Side-chain swaps in an antibody Fv against a HicA toxin

The starting design was an antibody Fv modelled against a bacterial HicA family toxin from a type II toxin-antitoxin system.

Target: MKLPRDLGGVELARLLCKHFGYRQVNQEGSHMILQTDAPRSHRLSVPAHPVLRPGTLNAILRAVADAKGIAKEDILRHL

Starting design: VH: QVQLQESGAEVMKPGASVKISCKATGYTFIDAAMEWMKQRPGGGLEYIGEIYPRDGKTYYNEKFKGKATFTADTSSNTAYMQLSSLTSEDSAVYYCARAKYVTDYWGQGTTLTVSS VL: DIELTQSPATLSVTPGDSVSLSCRASQSIFTVLHWYQQKSHEPPRLLIKYASIRMSGIPSRFSGSGSGTDFTLSINSVETEDFGMYFCGQPTVEMTTFGGGTKLEIK

The two are predicted to dock like this:
């Protein structure tokens, strides 16, 4: 699956909260700090850029996939 | 060429229910959220909530929980909003709108009049 | 919920005037603020996304600026077709909200 080229950080954070059990717990500069407690505690920083660079997006998707024990493709199908 | 075609104007009695449809063309229906908004005369826009047609997941503004119910039919590329227990406060124009990351295309609106 | 406060409620101007419309958020929304125009009997139209990015087909006399909590839509040399309502809107991670609107009307 291809990474979207027009996805913003706020939209990614919205998806992670609505579909993947995260919640925003803080804001640090231009970053939203997201937290999940299931299956284990995981804290994630998402930059609020209008368009995420592909490397940043991929790193976030890998971190979420690892934390949730799912494939990156399971996240991409919601994008 | 994204188009959202809403169903026609409705005149309803208090206590009734109504179902407004929004048929989507020009994009892949399951790739974007469908949002619903309310606009009363002279008032601003209110977000009612949204549905994700891919998995049917819904989110409602707390103000509209129990009032609005969203569904989507992926075979007809049509989203629906049902409003229940209608009162005069429900008289408004209702919009569906597509959100592919940003809310960028709106239906023409459905005018609902609730009168005794 | 993030409250958006638009001011002024009404701007009465003559075509050719330049104007600024204000939108203030109750907490930081970064640059994630969108501007919509709504003419009589029409649905809203997206003008500017992410505070400053003009949508395709929108005249260059429209511009947006701001970040954090304070945002401005500017119209340089208002034309007769520009009269109508202007709304700011913001998605959050959970809830979209809109400002109360600014009516741009002919003096």
């Amino acid at each position: 699956m291809k990474l979207p080229r027009d996805l913003g950080g706020v939209e990614l954070a919205r998806l992670l909260c609505k579909h993947f059990g995260y919640r925003q717990v803080n804001q640090e500069g231009s970053h939203m700090i997201l937290q999940t407690d299931a299956p284990r505690s995981h804290r994630l920083s998402v930059p609020a850029h209008p368009v995420l660079r592909p490397g940043t997006l991929n790193a976030i998707l890998r971190a979420v996939a690892d934390a949730k024990g799912i494939a990156k493709e399971d996240i991409l199908r919601h994008l | 060429q994204v188009q959202l075609q809403e169903s026609g104007a409705e005149v309803m009695k208090p206590g009734a229910s109504v179902k407004i449809s929004c048929k989507a063309t020009g994009y892949t229906f399951i790739d974007a959220a469908m949002e619903w908004m309310k606009q009363r005369p002279g008032g601003g826009l209110e977000y009612i909530g949204e549905i994700y047609p891919r998995d049917g997941k819904t989110y409602y503004n707390e103000k509209f929980k129990g009032k609005a119910t969203f569904t989507a039919d992926t075979s007809s590329n049509t989203a629906y909003m049902q409003l229940s227990s209608l009162t005069s406060e429900d008289s408004a124009v209702y919009y569906c709108a597509r959100a592919k990351y940003v809310t960028d295309y709106w239906g023409q609106g459905t005018t609902l009049t609730v009168s005794s | 919920d993030i409250e958006l406060t638009q001011s002024p409620a009404t701007l009465s101007v003559t075509p050719g005037d330049s104007v600024s419309l204000s939108c203030r958020a109750s907490q930081s929304i970064f640059t994630v603020l969108h501007w919509y125009q709504q003419k009589s009997h029409e649905p809203p139209r997206l003008l500017i996304k992410y505070a400053s990015i003009r949508m395709s087909g929108i005249p260059s006399r429209f511009s947006g600026s701001g970040s954090g909590t304070d945002f401005t839509l500017s119209i340089n040399s208002v034309e007769t077709e520009d009269f109508g309502m202007y709304f700011c809107g913001q998605p959050t991670v959970e809830m979209t909200t809109f400002g109360g609107g600014t009516k741009l009307e002919i003096k």

Residues are numbered sequentially along each chain, without an antibody numbering scheme. The Fv sat across the target helix carrying V10, E11, R14, K18 and H19. Heavy-chain CDR-H2 faced its basic end, CDR-H3 reached target D6 and L7, and the light-chain loops spread from the helix toward target Q27 and P50. All structures and binding effects here were computed, not measured, and could be mistaken.

1. The first candidate was heavy-chain Y52->N + light-chain S28->T + light-chain T31->D. Y52 had rested against target K18 and H19, S28 had hydrogen-bonded to target Q27, and T31 had grazed target P50. Checked in silico, it looked like a large downgrade. No reliable pose emerged, so the contacts could not say which swap was responsible.

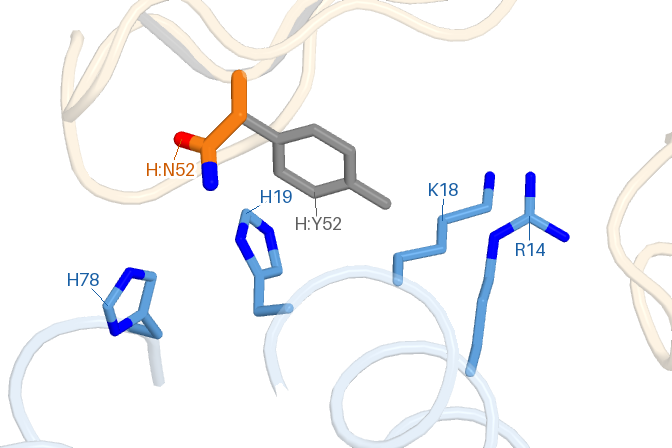
Heavy-chain Y52->N overlaid on the earlier pose near target R14, K18, H19 and H78, with the old side chain gray, the new one orange and target residues blue. These views use one predicted model apiece and draw its polar contacts as dashes; some don't hold up in repeat predictions, and the text doesn't count them.

2. Next came heavy-chain Y52->E + light-chain V93->I. Y52 had covered target K18 and H19, and V93 had touched target A13, R14, C17 and Q24. Following these swaps, the Fv was predicted to bind less tightly. I93 kept the same neighbors, while E52 hydrogen-bonded to H19 but left K18. Bonds from heavy-chain Y47 to target R14 and heavy-chain D55 to target H78 also went. Losing the ring may have mattered, though neither swap was isolated.

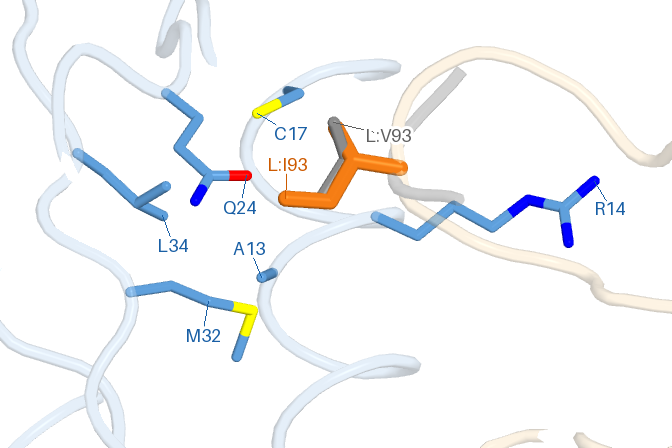
Light-chain V93->I with target A13, R14, C17 and Q24.

3. This candidate paired heavy-chain Y101->M + light-chain E94->D. Y101 had lain against target D6, L7 and E11, while E94 had no steady partner. The prediction: a much worse binder, with no settled pose. Methionine perhaps suited that acidic patch poorly, but the shorter D94 could also have contributed.

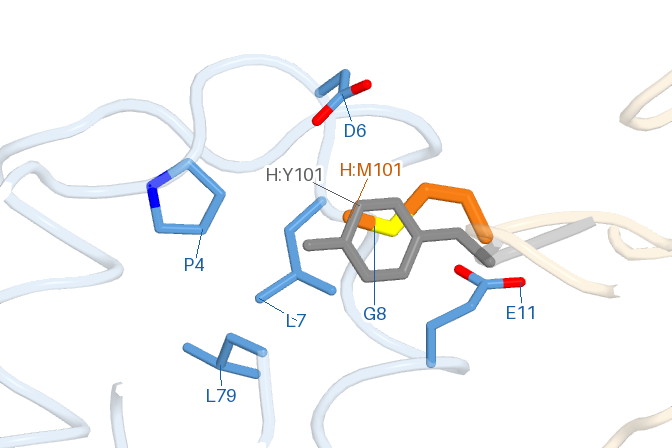
Heavy-chain Y101->M overlaid on the earlier pose near target D6, L7 and E11.

4. Heavy-chain Y59->N replaced a ring that had leaned on target K18. The result was computed to be a far looser binder than the running best, still the starting design. The complex could not be placed reliably. Asparagine was probably too small and polar to cover the hydrocarbon stem of the lysine.

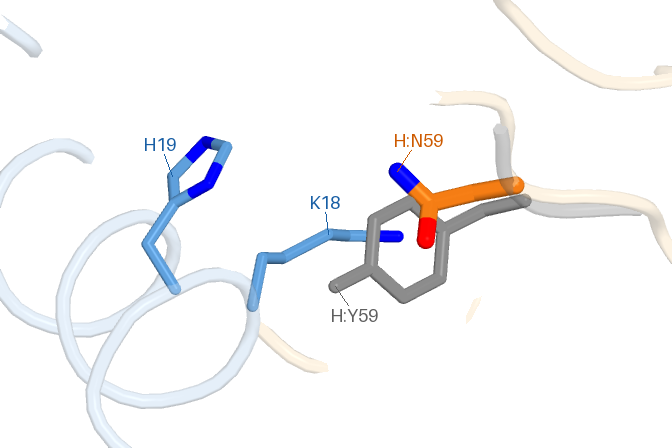
Heavy-chain Y59->N with target K18 and H19.

5. Next was heavy-chain K57->N + light-chain F30->Y + light-chain T31->K. K57 had touched target H19, F30 had nestled among target Q27, S30, M32 and A48, and T31 had brushed target P50. In silico, this looked like a severe downgrade. Without a dependable pose, the cause remained unclear.

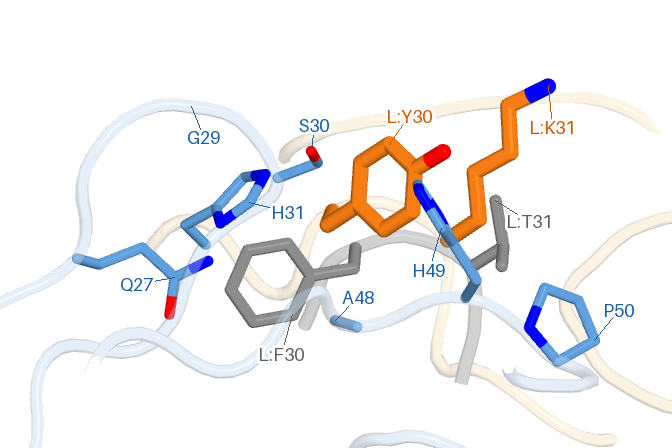
Light-chain F30->Y + T31->K with target Q27, S30, A48 and P50.

6. Heavy-chain Y59->W changed the ring beside target K18. With this swap, the Fv was expected to bind more tightly, and it became the running best. W59 stayed on K18, plausibly giving the lysine a broader aromatic face. Light-chain E94 gained a backbone hydrogen bond to target R14 and contact with C17. Heavy-chain K57 moved from target H19 to H78, and light-chain V93 left target A13 and R14.

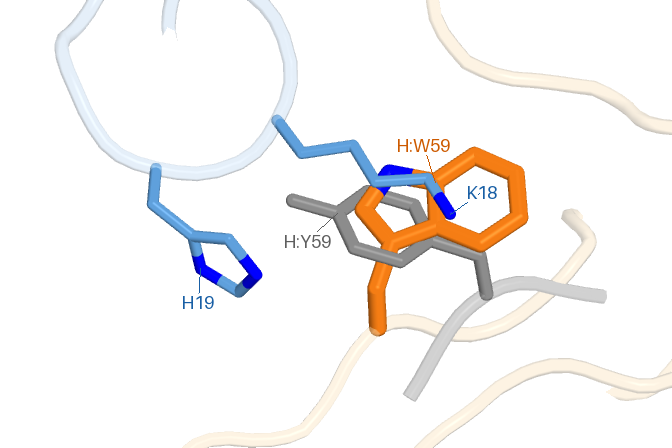
Heavy-chain Y59->W with target K18 and H19.

7. Heavy-chain Y101->R replaced a tyrosine that by now touched target P4, D6, L7, E11 and L79. The prediction: essentially no change in binding, so the swap was not kept. R101 formed salt bridges with D6 and E11 and bonded to the D6 backbone, but gave up P4 and L79. Light-chain S28 also lost its bond to target Q27. The gains and losses apparently cancelled.

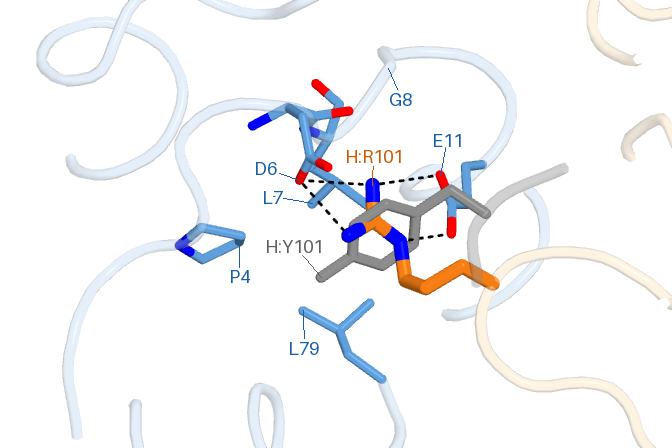
Heavy-chain Y101->R with target P4, D6, L7, E11 and L79.

8. This candidate was heavy-chain W59->Y + light-chain E94->I. W59 had covered target K18, while E94 had lain against target C17 and K18 and made backbone hydrogen bonds with R14 and K18. It was modelled as a looser binder than the running best. Y59 still met K18, but I94 only skimmed it and those bonds vanished. Undoing the earlier tryptophan gain could explain this, as could removing an acid from a basic patch.

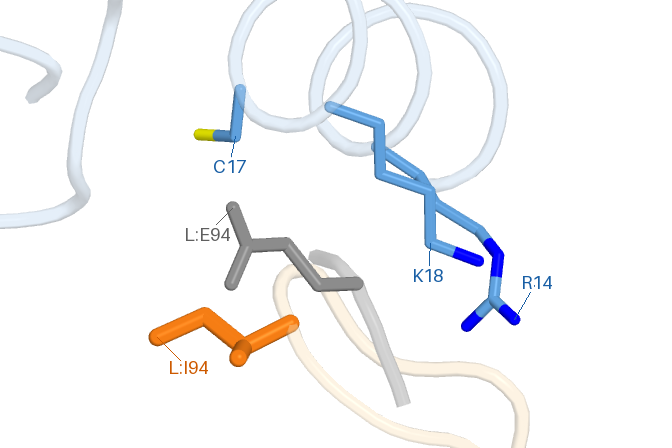
Light-chain E94->I with target R14, C17 and K18.

9. Heavy-chain E50->F + D55->Y exchanged two acids for rings. E50 had formed salt bridges with target R14 and K18, and D55 had hydrogen-bonded to target H78. The computational check showed a large downgrade and no trustworthy pose. The basic surface probably needed at least one of those carboxylates, or lacked room for the rings.

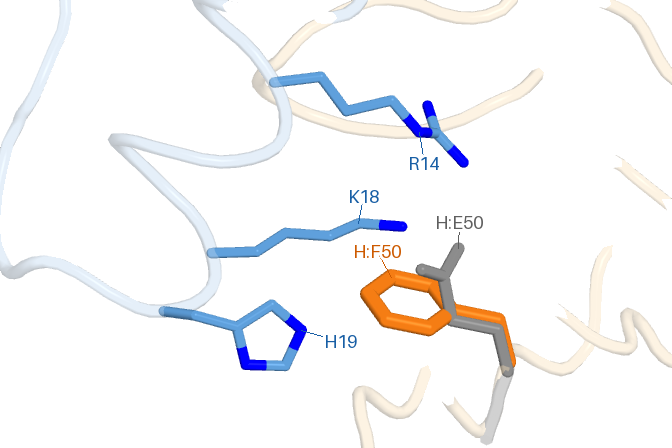
Heavy-chain E50->F overlaid on the earlier pose near target R14, K18 and H19.

10. Then came heavy-chain E50->W + heavy-chain T58->Y + light-chain T96->D. E50 had paired with target R14 and K18, T58 had grazed target H19, and T96 had hydrogen-bonded to R14. Following these swaps, binding was predicted to be far weaker, and no convincing pose was found. Both candidates with a ring at heavy-chain 50 had fared badly, casting suspicion there without isolating it.

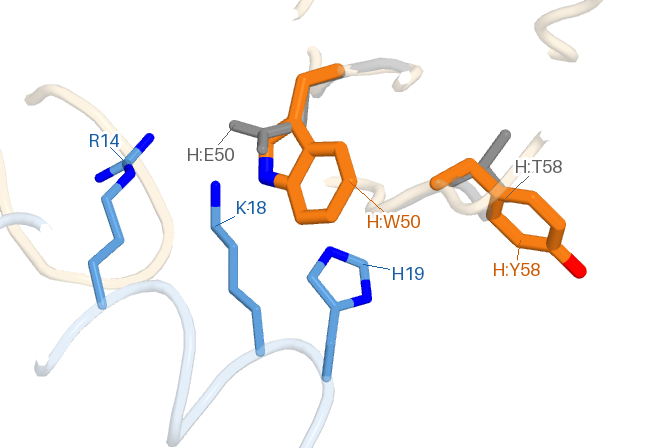
Heavy-chain E50->W + T58->Y overlaid on the earlier pose near target R14, K18 and H19.

11. Light-chain Y50->F removed the hydroxyl from a residue that had hydrogen-bonded to target E11 and rested against E11 and P50. The prediction: a worse binder. F50 still touched E11 but lost the bond and the P50 contact, likely leaving the carboxylate short of a polar partner.

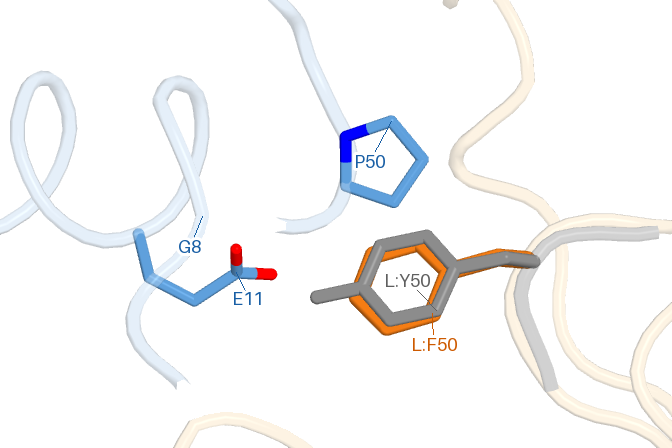
Light-chain Y50->F with target G8, E11 and P50.

12. This candidate combined heavy-chain Y101->R + light-chain Y50->F + light-chain P91->F. Y101 had spanned target P4, D6, L7, E11 and L79, Y50 had bonded to E11, and P91 had touched target R14. It was computed to be a tighter binder than the running best, and all three swaps were carried forward. R101 bridged D6 and E11 while retaining L7 and L79, F50 lay against E11, and F91 against R14. Heavy-chain E50 lost its R14 salt bridge but bonded to target H19. The first two swaps had been neutral and harmful alone, so either F91 helped or the swaps cooperated, perhaps with arginine supplying the partner E11 had lost.

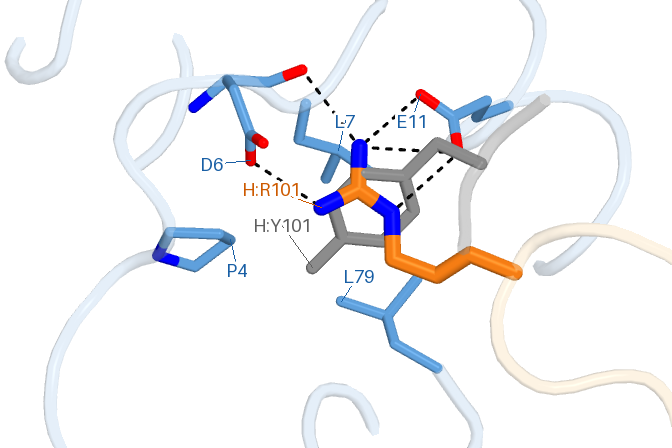
Heavy-chain Y101->R with target D6, L7, E11 and L79.

13. Heavy-chain W59->K replaced a ring that now touched target R14 and K18. Checked in silico, it looked like a major downgrade. K59 found no stable contact, and heavy-chain E50, Y52 and D55 lost hydrogen bonds to the target. Lysine offered no aromatic face and was probably repelled by the nearby positive charges.

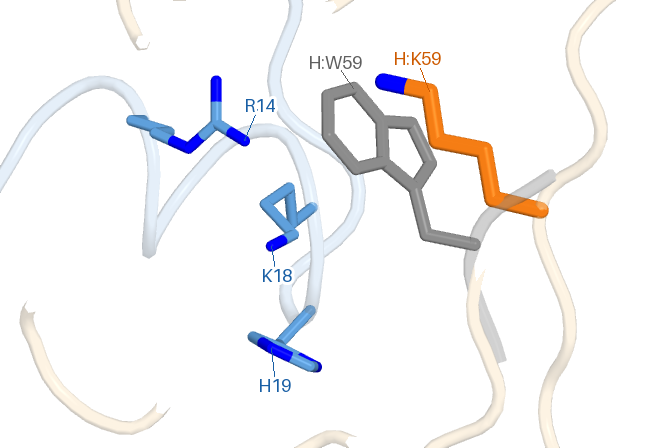
Heavy-chain W59->K with target R14, K18 and H19.

14. Next was heavy-chain R101->G + light-chain F50->M. R101 had held target D6 and E11 through salt bridges, and F50 had rested against E11. With these swaps, the Fv was expected to bind much less tightly. G101 made only a backbone hydrogen bond to E11, and M50 shifted to target P50. New salt bridges from heavy-chain E35 and E50 to target R14 apparently could not compensate for uncovering the acidic patch.

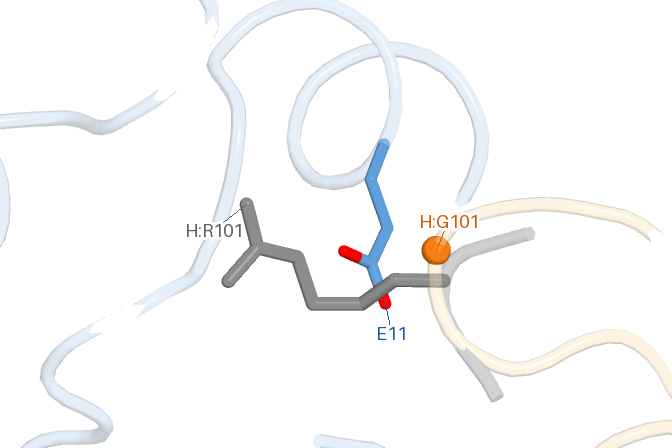
Heavy-chain R101->G near target E11, with the earlier binder overlaid on the new pose.

15. This candidate was heavy-chain W59->Y + light-chain T31->N. W59 had touched target R14 and K18, while T31 had no lasting contact. The prediction: a better binder, and both swaps were kept. Y59 stayed on K18, and N31 just reached target P50. Heavy-chain E35 gained a salt bridge to R14, and heavy-chain Y52 settled against target L15 and H19, although hydrogen bonds from heavy-chain E50 and Y52 were lost. Tryptophan had won earlier, so the preferred ring may depend on its surroundings, or N31 may have supplied the gain.

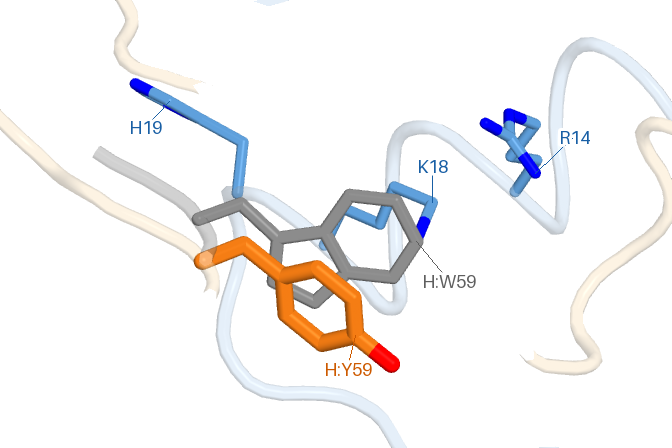
Heavy-chain W59->Y with target R14, K18 and H19.

That last candidate was the best overall, with a confidently modelled interface and far better predicted binding than the start. Its net swaps were heavy-chain Y101->R and light-chain T31->N + Y50->F + P91->F.

Final design: VH: QVQLQESGAEVMKPGASVKISCKATGYTFIDAAMEWMKQRPGGGLEYIGEIYPRDGKTYYNEKFKGKATFTADTSSNTAYMQLSSLTSEDSAVYYCARAKRVTDYWGQGTTLTVSS VL: DIELTQSPATLSVTPGDSVSLSCRASQSIFNVLHWYQQKSHEPPRLLIKFASIRMSGIPSRFSGSGSGTDFTLSINSVETEDFGMYFCGQFTVEMTTFGGGTKLEIK

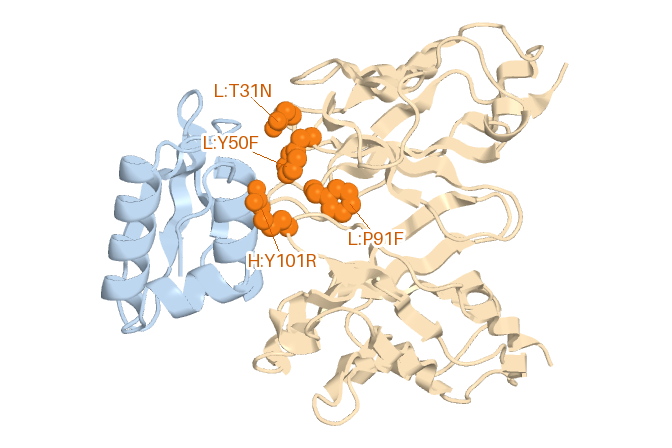
The final complex, with the target pale blue, the binder pale orange and side chains differing from the start shown as orange spheres.

The predictions favored acids and rings around the target's basic helix end. In the final model, heavy-chain E35 and E50 paired with target R14, which also met light-chain F91, T92 and T96. Target K18 favored tyrosine or tryptophan at heavy-chain 59, while heavy-chain Y52 and D55 served target H19. The acidic D6 and E11 patch suited arginine or tyrosine at heavy-chain 101, with light-chain F50 favored only alongside heavy-chain R101 and light-chain F91. Nonpolar light-chain F30, V32 and V93 covered target V10, A13 and C17.

The clearest things to avoid were asparagine or lysine at heavy-chain 59 and removing the light-chain Y50 hydroxyl by itself. Less certainly, since they came with other swaps, the predictions disfavored rings at heavy-chain 50, losing the ring at heavy-chain 52, and glycine or methionine at heavy-chain 101.